Mutating a minibinder against a Vibrio DUF4145 protein

The target is a DUF4145 domain-containing protein from Vibrio.

Target sequence: MTKKEELSKLEYKMFSQAMRGFHEPEGSIARILTIHLITEAVLEKIIGLILDRHASAVLSVSLSYRQKLELCSKLQFEDGERVLNSSVVGSLKKLNTLRNNLAHKLDHEVTKEELLSVFYVIEPNIPDEVLSSDLEVIVKSYHAHIFPLMFGRKVST

Starting binder sequence: MSSGAQIFEINKKLADFSEDVYLKIEKIVKDKDLSSDEKKEKLKELEKKTEKEFEEAFKDYNSEKAKKYLDKVKNFLENVFSSAINEQ

Co-folded model of the target and the binder:
Amino acid sequence: MTKKEELSKLEYKMFSQAMRGFHEPEGSIARILTIHLITEAVLEKIIGLILDRHASAVLSVSLSYRQKLELCSKLQFEDGERVLNSSVVGSLKKLNTLRNNLAHKLDHEVTKEELLSVFYVIEPNIPDEVLSSDLEVIVKSYHAHIFPLMFGRKVST
Amino acid sequence: MSSGAQIFEINKKLADFSEDVYLKIEKIVKDKDLSSDEKKEKLKELEKKTEKEFEEAFKDYNSEKAKKYLDKVKNFLENVFSSAINEQ
Repeated sequence: MTKKEELSKLEYKMFSQAMRGFHEPEGSIARILTIHLITEAVLEKIIGLILDRHASAVLSVSLSYRQKLELCSKLQFEDGERVLNSSVVGSLKKLNTLRNNLAHKLDHEVTKEELLSVFYVIEPNIPDEVLSSDLEVIVKSYHAHIFPLMFGRKVST
Repeated sequence: MSSGAQIFEINKKLADFSEDVYLKIEKIVKDKDLSSDEKKEKLKELEKKTEKEFEEAFKDYNSEKAKKYLDKVKNFLENVFSSAINEQ
């Protein structure tokens, strides 16, 4: 069984984990923190799958989000396809920066511009009228967009 | 509507659609009164219904970029259902 096939067999569990947090958060900050936690769990699953018997040793080193993301950005499937698309890696880096600002700055408020900068990496053609949407709508839209980009690989039909 | 605007509108609808699918799958998976085979059967029925609802909900987003993105979403949902069925 290929690593792509093994990853696809985990997609219900990862979807379930992602969606359990989806409807619970109220407010944009809570949803950003939830997205960050869920994407970190996905990065850990990728490491676990790809590194196989070495995964527990690597994960036991207490890697940060950024370190897990950097590792995943260098992983490939057996056919040389990247495990994560570079735009996804770039978006998750900005998400991590945003989350860290929320954790370390007592008065940091999330602006639409900050959130759009995270989203824009994976969807550069978002029209300016999106700024008329509530911040929560933009965050929820990002939540829905990032998962098909991290999952949803076509496997043998 | 521009392709970028279509993507944003798709994602707004997809957020609600995905939550609804999740809750329906969980209701079947966690039902203590269903056997493994009954859960698999109900999940296959739900998948067929979900495919029809997906096509109807997203039929009007016809830009090339939107169609390509929706195909990726469809693959994701197919993988979710296959994975859920195999776990029962």

All structures and binding effects described here are computed estimates, which only experiments could confirm.

1. What happens when V80K puts a lysine on the binder's third helix? Prediction: the variant is expected to be a much weaker binder than the starting sequence. Binder Val80 rests against target Glu11, Tyr12 and Phe15, and with lysine no reliable complex emerges. A long, charged side chain probably fits poorly on this largely aromatic patch.

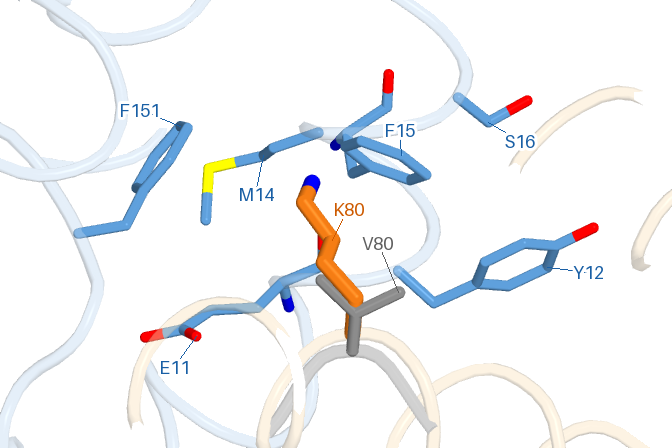
V80K laid onto the earlier pose near target Glu11, Tyr12 and Phe15, with the old side chain gray, the new one orange and target residues blue. Dashes in these pictures mark polar contacts in a single prediction; only those that persist from model to model count as bonds in the text.

2. How does the binder fare with V29Q on its first helix and N79R on its third? Prediction: it underperforms badly in silico, and its placement becomes uncertain. Binder Val29 only grazes target Tyr12, whereas Asn79 hydrogen-bonds to target Glu11 and the Arg153 backbone. Losing those bonds is a plausible cause, though either mutation could contribute.

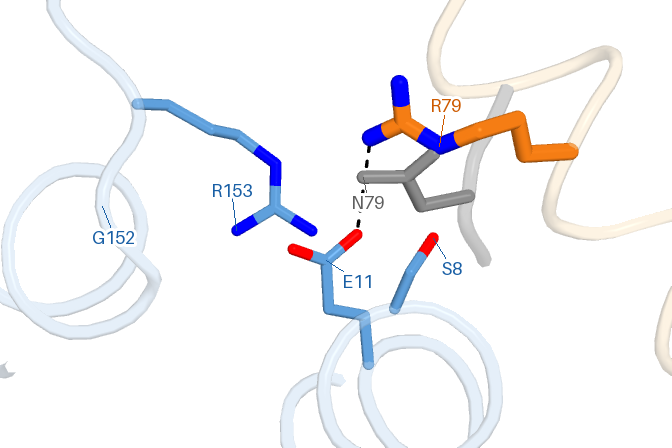
N79R beside target Ser8, Glu11, Gly152 and Arg153.

3. What if F8Y and N79Y place a tyrosine on each of those helices? Prediction: computed affinity decreases sharply, with no dependable binding geometry. Binder Phe8 nestles among target Phe119, Val130, Ser133, Ile138 and Ser141. That mostly nonpolar pocket may resist an added hydroxyl, while a ring at binder position 79 may disrupt the hydrogen bonding there.

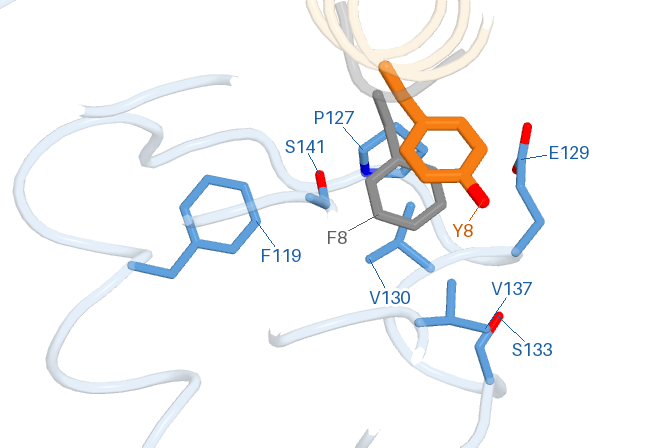
F8Y among target Phe119, Val130, Ser133 and Ser141.

4. What comes of combining F8L, K65R and V73T? Prediction: a weaker binder is expected. Binder Leu8 keeps target Val130 but trades the rest of the pocket for Ile126 and Pro127. On the binder's third helix, Arg65 preserves lysine's salt bridge to target Glu123, while Thr73 only brushes target Pro148, where valine sat snugly. Poorer nonpolar packing at either site could explain the decline.

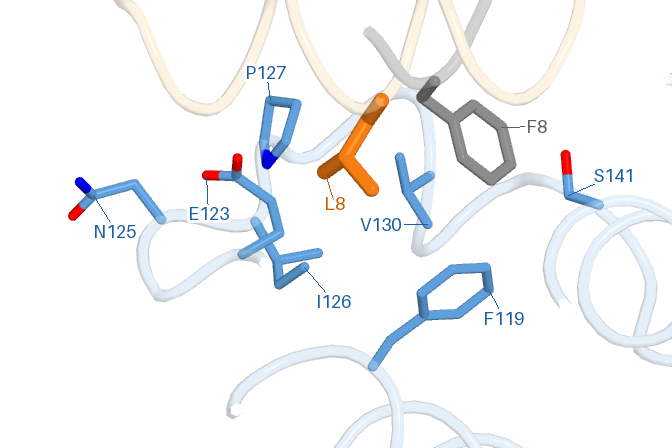
F8L near target Phe119, Ile126, Pro127 and Val130.

5. How is a negative charge received at binder position 80, through V80D? Prediction: the variant greatly underperforms the parent sequence, still the starting design, in silico. Valine's fit against target Tyr12 and Phe15 gives way to an uncertain complex, and target Glu11 may repel the aspartate. Since both charges fare poorly, this site probably calls for a nonpolar group.

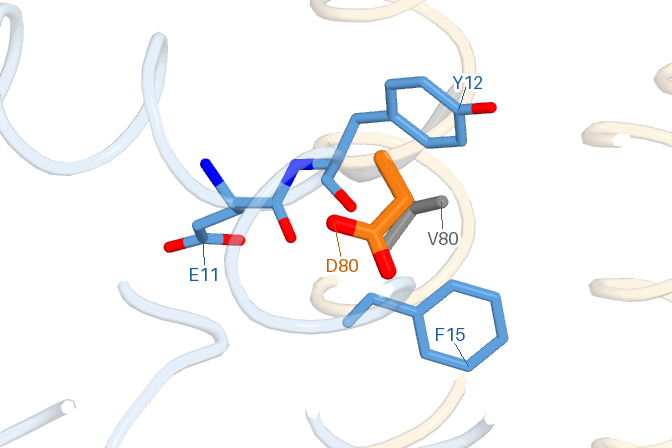
V80D laid onto the earlier pose beside target Glu11, Tyr12 and Phe15.

6. What does E19W do on the binder's first helix? Prediction: modelled affinity increases greatly. Glutamate and tryptophan both lie against target Met19, Phe22 and His23, so the partners stay the same. A broad indole ring probably covers this hydrophobic and aromatic surface better, without the cost of stripping water from a carboxylate. E19W joins the parent sequence.

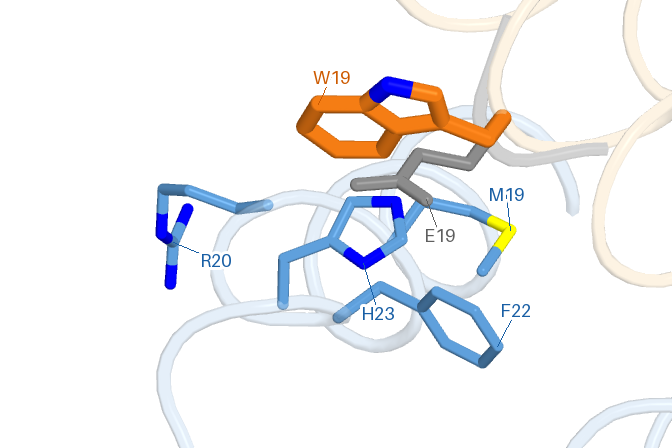
E19W beside target Met19, Arg20, Phe22 and His23.

7. With binder Trp19 in place, what is the effect of F8V? Prediction: this variant is expected to be a far weaker binder. In the parent sequence, Phe8 meets target Val130, Ser133, Val137 and Ser141. Valine retains only Val130 of these and touches target Tyr120 and Pro127 instead. The short, branched side chain seems unable to fill the space the ring occupies.

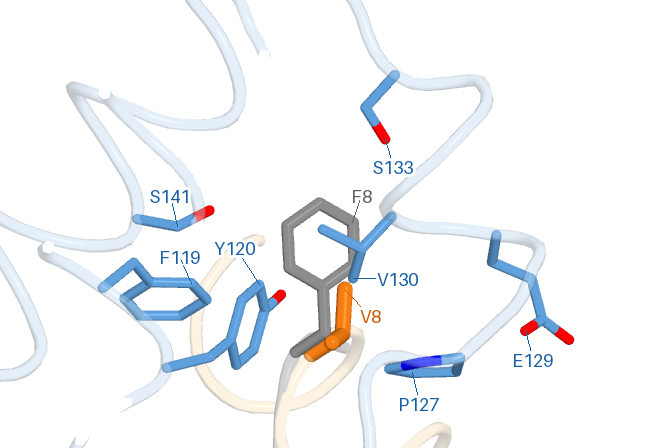
F8V near target Tyr120, Pro127, Val130 and Ser141.

8. How does an aliphatic side chain compare with an aromatic one in W19I? Prediction: the variant underperforms in silico. Binder Ile19 holds on to target Phe22 but loses Met19 and His23, and binder Phe8 parts from target Ser133. Hydrophobicity alone appears insufficient, and the breadth of tryptophan probably matters.

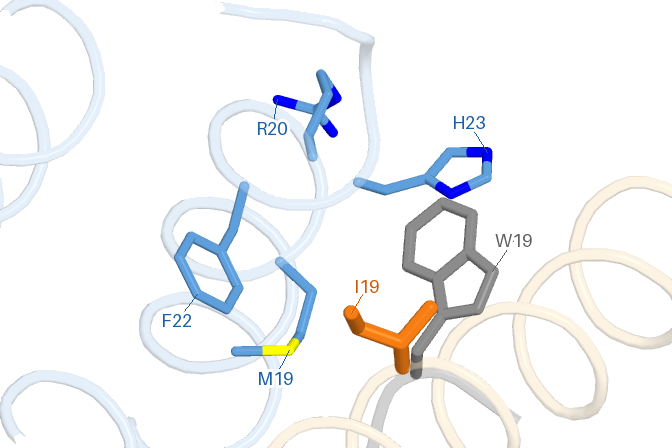
W19I with target Met19, Phe22 and His23.

9. What follows from pairing I7G with K72L? Prediction: computed affinity decreases steeply, and the binder cannot be placed reliably. Its Ile7 only skims target Glu123 and His145, while its Lys72 leans on target Leu149. These modest contacts hardly explain so large a loss, although glycine might loosen the first helix.

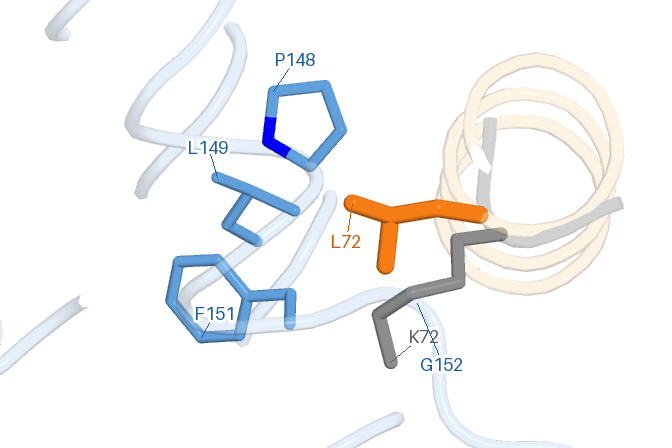
K72L laid onto the earlier pose near target Pro148, Leu149, Phe151 and Gly152.

10. What if L14E, S18K and F76R add charges to both contacting helices? Prediction: a much weaker binder is expected, with no trustworthy docked structure. Binder Leu14 lightly touches target Ala144 and Pro148, Ser18 meets target Phe15 and Met19, and Phe76 lies against target Phe15, Pro148 and Phe151. Burying charge on this nonpolar surface is probably costly, but no single mutation can be blamed.

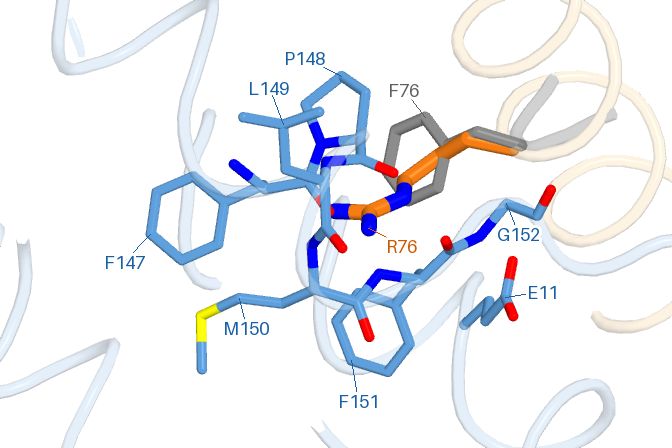
F76R laid onto the earlier pose near target Glu11, Phe147, Pro148 and Phe151.

11. How do the uncharged mutations L14M, N79S and S83N fare together? Prediction: the variant underperforms by a wide margin in silico, leaving its binding mode unresolved. Binder Leu14 makes little contact, but Asn79 hydrogen-bonds to target Glu11 and Arg153, and Ser83 to the target backbone at Lys9 and Tyr12. Such bonds depend on distance and angle, so changing side-chain length may break them.

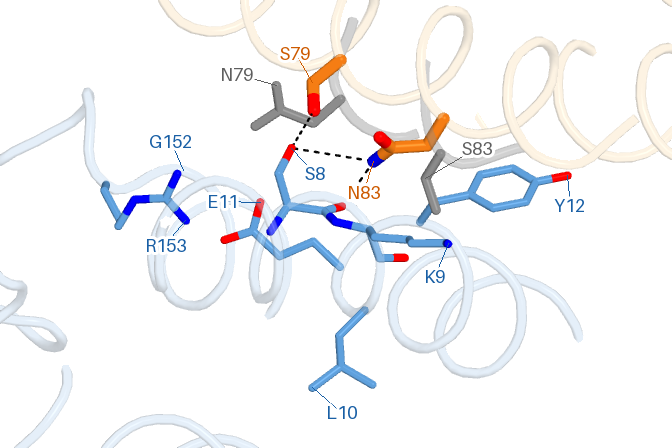
S83N and N79S near target Lys9, Glu11, Tyr12 and Arg153.

12. What do K72R and N86L do along the binder's third helix? Prediction: modelled affinity increases. Where lysine simply rested on target Leu149, Arg72 hydrogen-bonds to the target backbone at Pro148, Leu149 and Phe151, despite the like charge of target Arg153 nearby. Its guanidinium group probably suits the free carbonyls at the end of this target helix. Binder Leu86 also settles against target Lys9, which asparagine scarcely reached. Either mutation may help, and both enter the parent sequence.

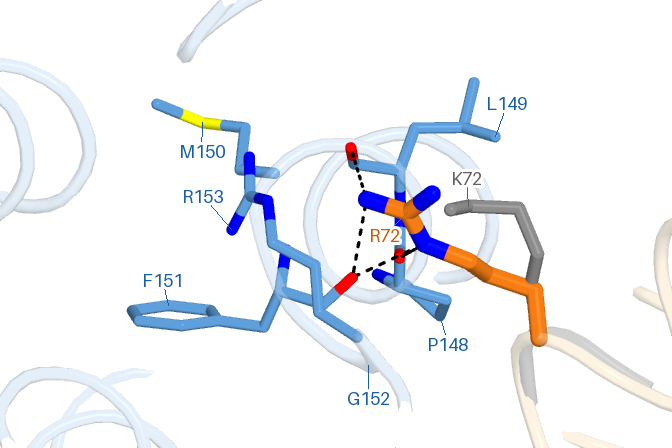
K72R beside target Pro148, Leu149, Phe151, Gly152 and Arg153.

13. What results when F8L is combined with A84G? Prediction: the variant is expected to be a much weaker binder, and no convincing complex forms. Binder Phe8 contacts target Phe119, Val130, Val137 and Ser141, while Ala84 sits on target Tyr12. Leucine may underfill the pocket, and glycine removes a contacting methyl group and may destabilize the helix.

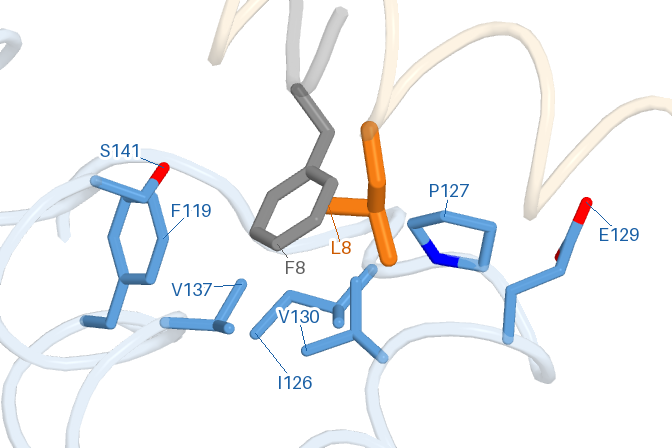
F8L laid onto the earlier pose among target Phe119, Val130, Val137 and Ser141.

14. What about S18F and Y22F, a turn apart on the binder's first helix? Prediction: the pair outperforms the parent sequence in silico. Binder Phe18 keeps serine's contacts with target Phe15 and Met19 and extends to Pro148. Binder Phe22 stays on target Phe15, Ser16 and Met19 and also meets Arg20. Fuller coverage of this largely nonpolar surface is a likely reason, and both mutations are kept.

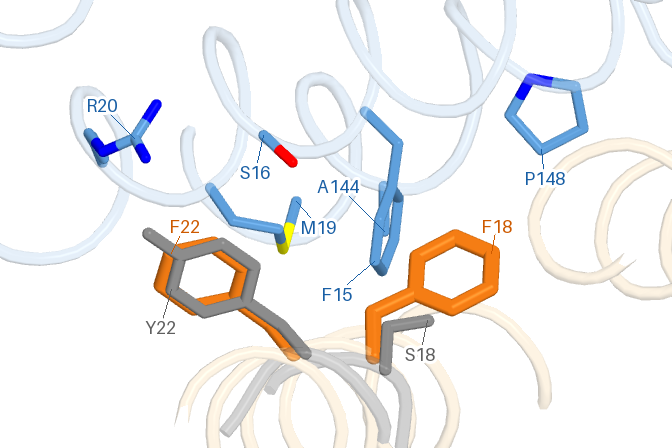
S18F and Y22F with target Phe15, Ser16, Met19, Arg20 and Pro148.

15. How does the binder respond to N11S, S82E and S83G? Prediction: it is expected to be a stronger binder. Its Ser11 keeps asparagine's hydrogen bond to target His145. Binder Glu82, replacing a serine with no lasting contact, forms a salt bridge to target Lys4 and a hydrogen bond to target Ser8. Binder Gly83 gives up a bond to the target Tyr12 backbone, while elsewhere the backbone of binder Gly4 gains one to target Tyr120. The new charge pair may contribute, but its effect is not isolated. All three mutations are carried forward.

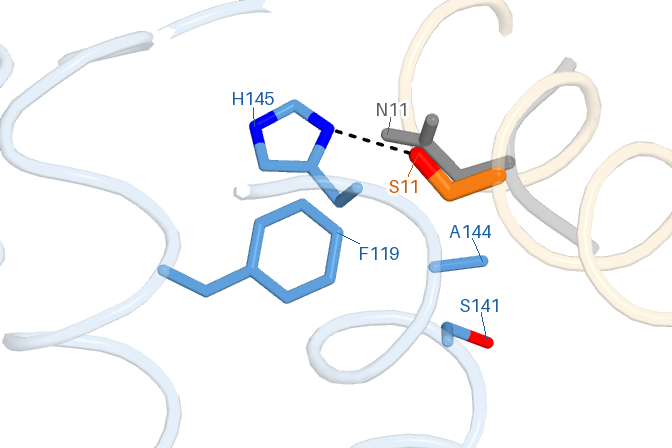
N11S near target Phe119, Ser141, Ala144 and His145.

16. Does restoring a hydroxyl with F22Y matter? Prediction: computed affinity is essentially unchanged, so the parent sequence keeps phenylalanine. Either ring lies against target Phe15, Ser16, Met19 and Arg20. This suggests that the gain in variant 14 comes mainly from S18F.

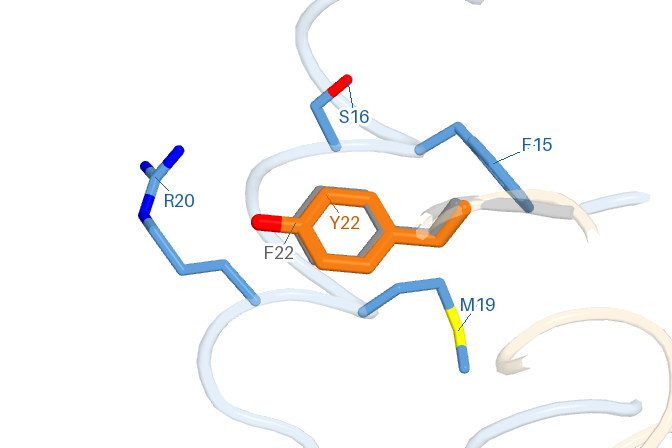
F22Y beside target Phe15, Ser16, Met19 and Arg20.

17. What happens when N79L swaps an amide for a hydrocarbon of similar size? Prediction: modelled affinity decreases, and asparagine stays. Binder Leu79 touches target Glu11 and Gly152 but cannot make the hydrogen bonds to Glu11 and the Arg153 backbone. A new salt bridge between binder Glu78 and target Lys154 apparently does not make up for them.

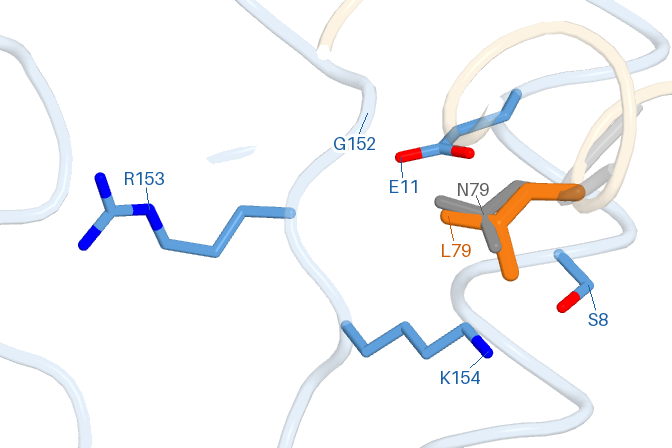
N79L near target Glu11, Gly152, Arg153 and Lys154.

The best design overall is variant 15, which carries N11S, S18F, E19W, Y22F, K72R, S82E, S83G and N86L. It far outperforms the starting sequence in silico, and its interface is modelled with confidence.

Final binder sequence: MSSGAQIFEISKKLADFFWDVFLKIEKIVKDKDLSSDEKKEKLKELEKKTEKEFEEAFKDYNSEKAKKYLDRVKNFLENVFEGAILEQ

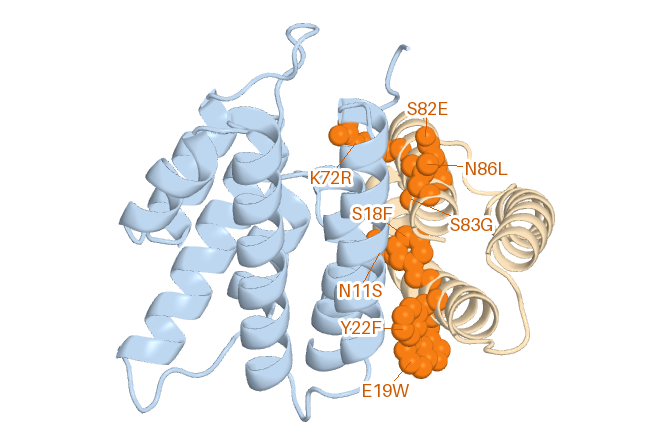
The whole final complex, with the target pale blue, the binder pale orange and side chains that differ from the start as orange spheres.

What, then, does this target want from a binder? The predictions favor an aromatic face spread across the first and third helices. Binder Phe8 fills the pocket around target Phe119 and Val130, and Trp19, the clearest individual gain, covers target Met19, Phe22 and His23. Rings at binder positions 18, 22 and 76 join the small, nonpolar Val80 around target Phe15, with phenylalanine and tyrosine serving about equally at 22.

Around that face, the predictions favor polar groups with suitable reach, above all binder Asn79 for target Glu11 and the Arg153 backbone. Binder Arg72 against the target backbone near Pro148, Glu82 opposite target Lys4 and Leu86 on target Lys9 are also favored, though they are only tested in combinations. The changes to avoid are charge at binder position 80 and probably elsewhere on the nonpolar face, smaller aliphatic side chains at 8 or 19, and replacement of Asn79.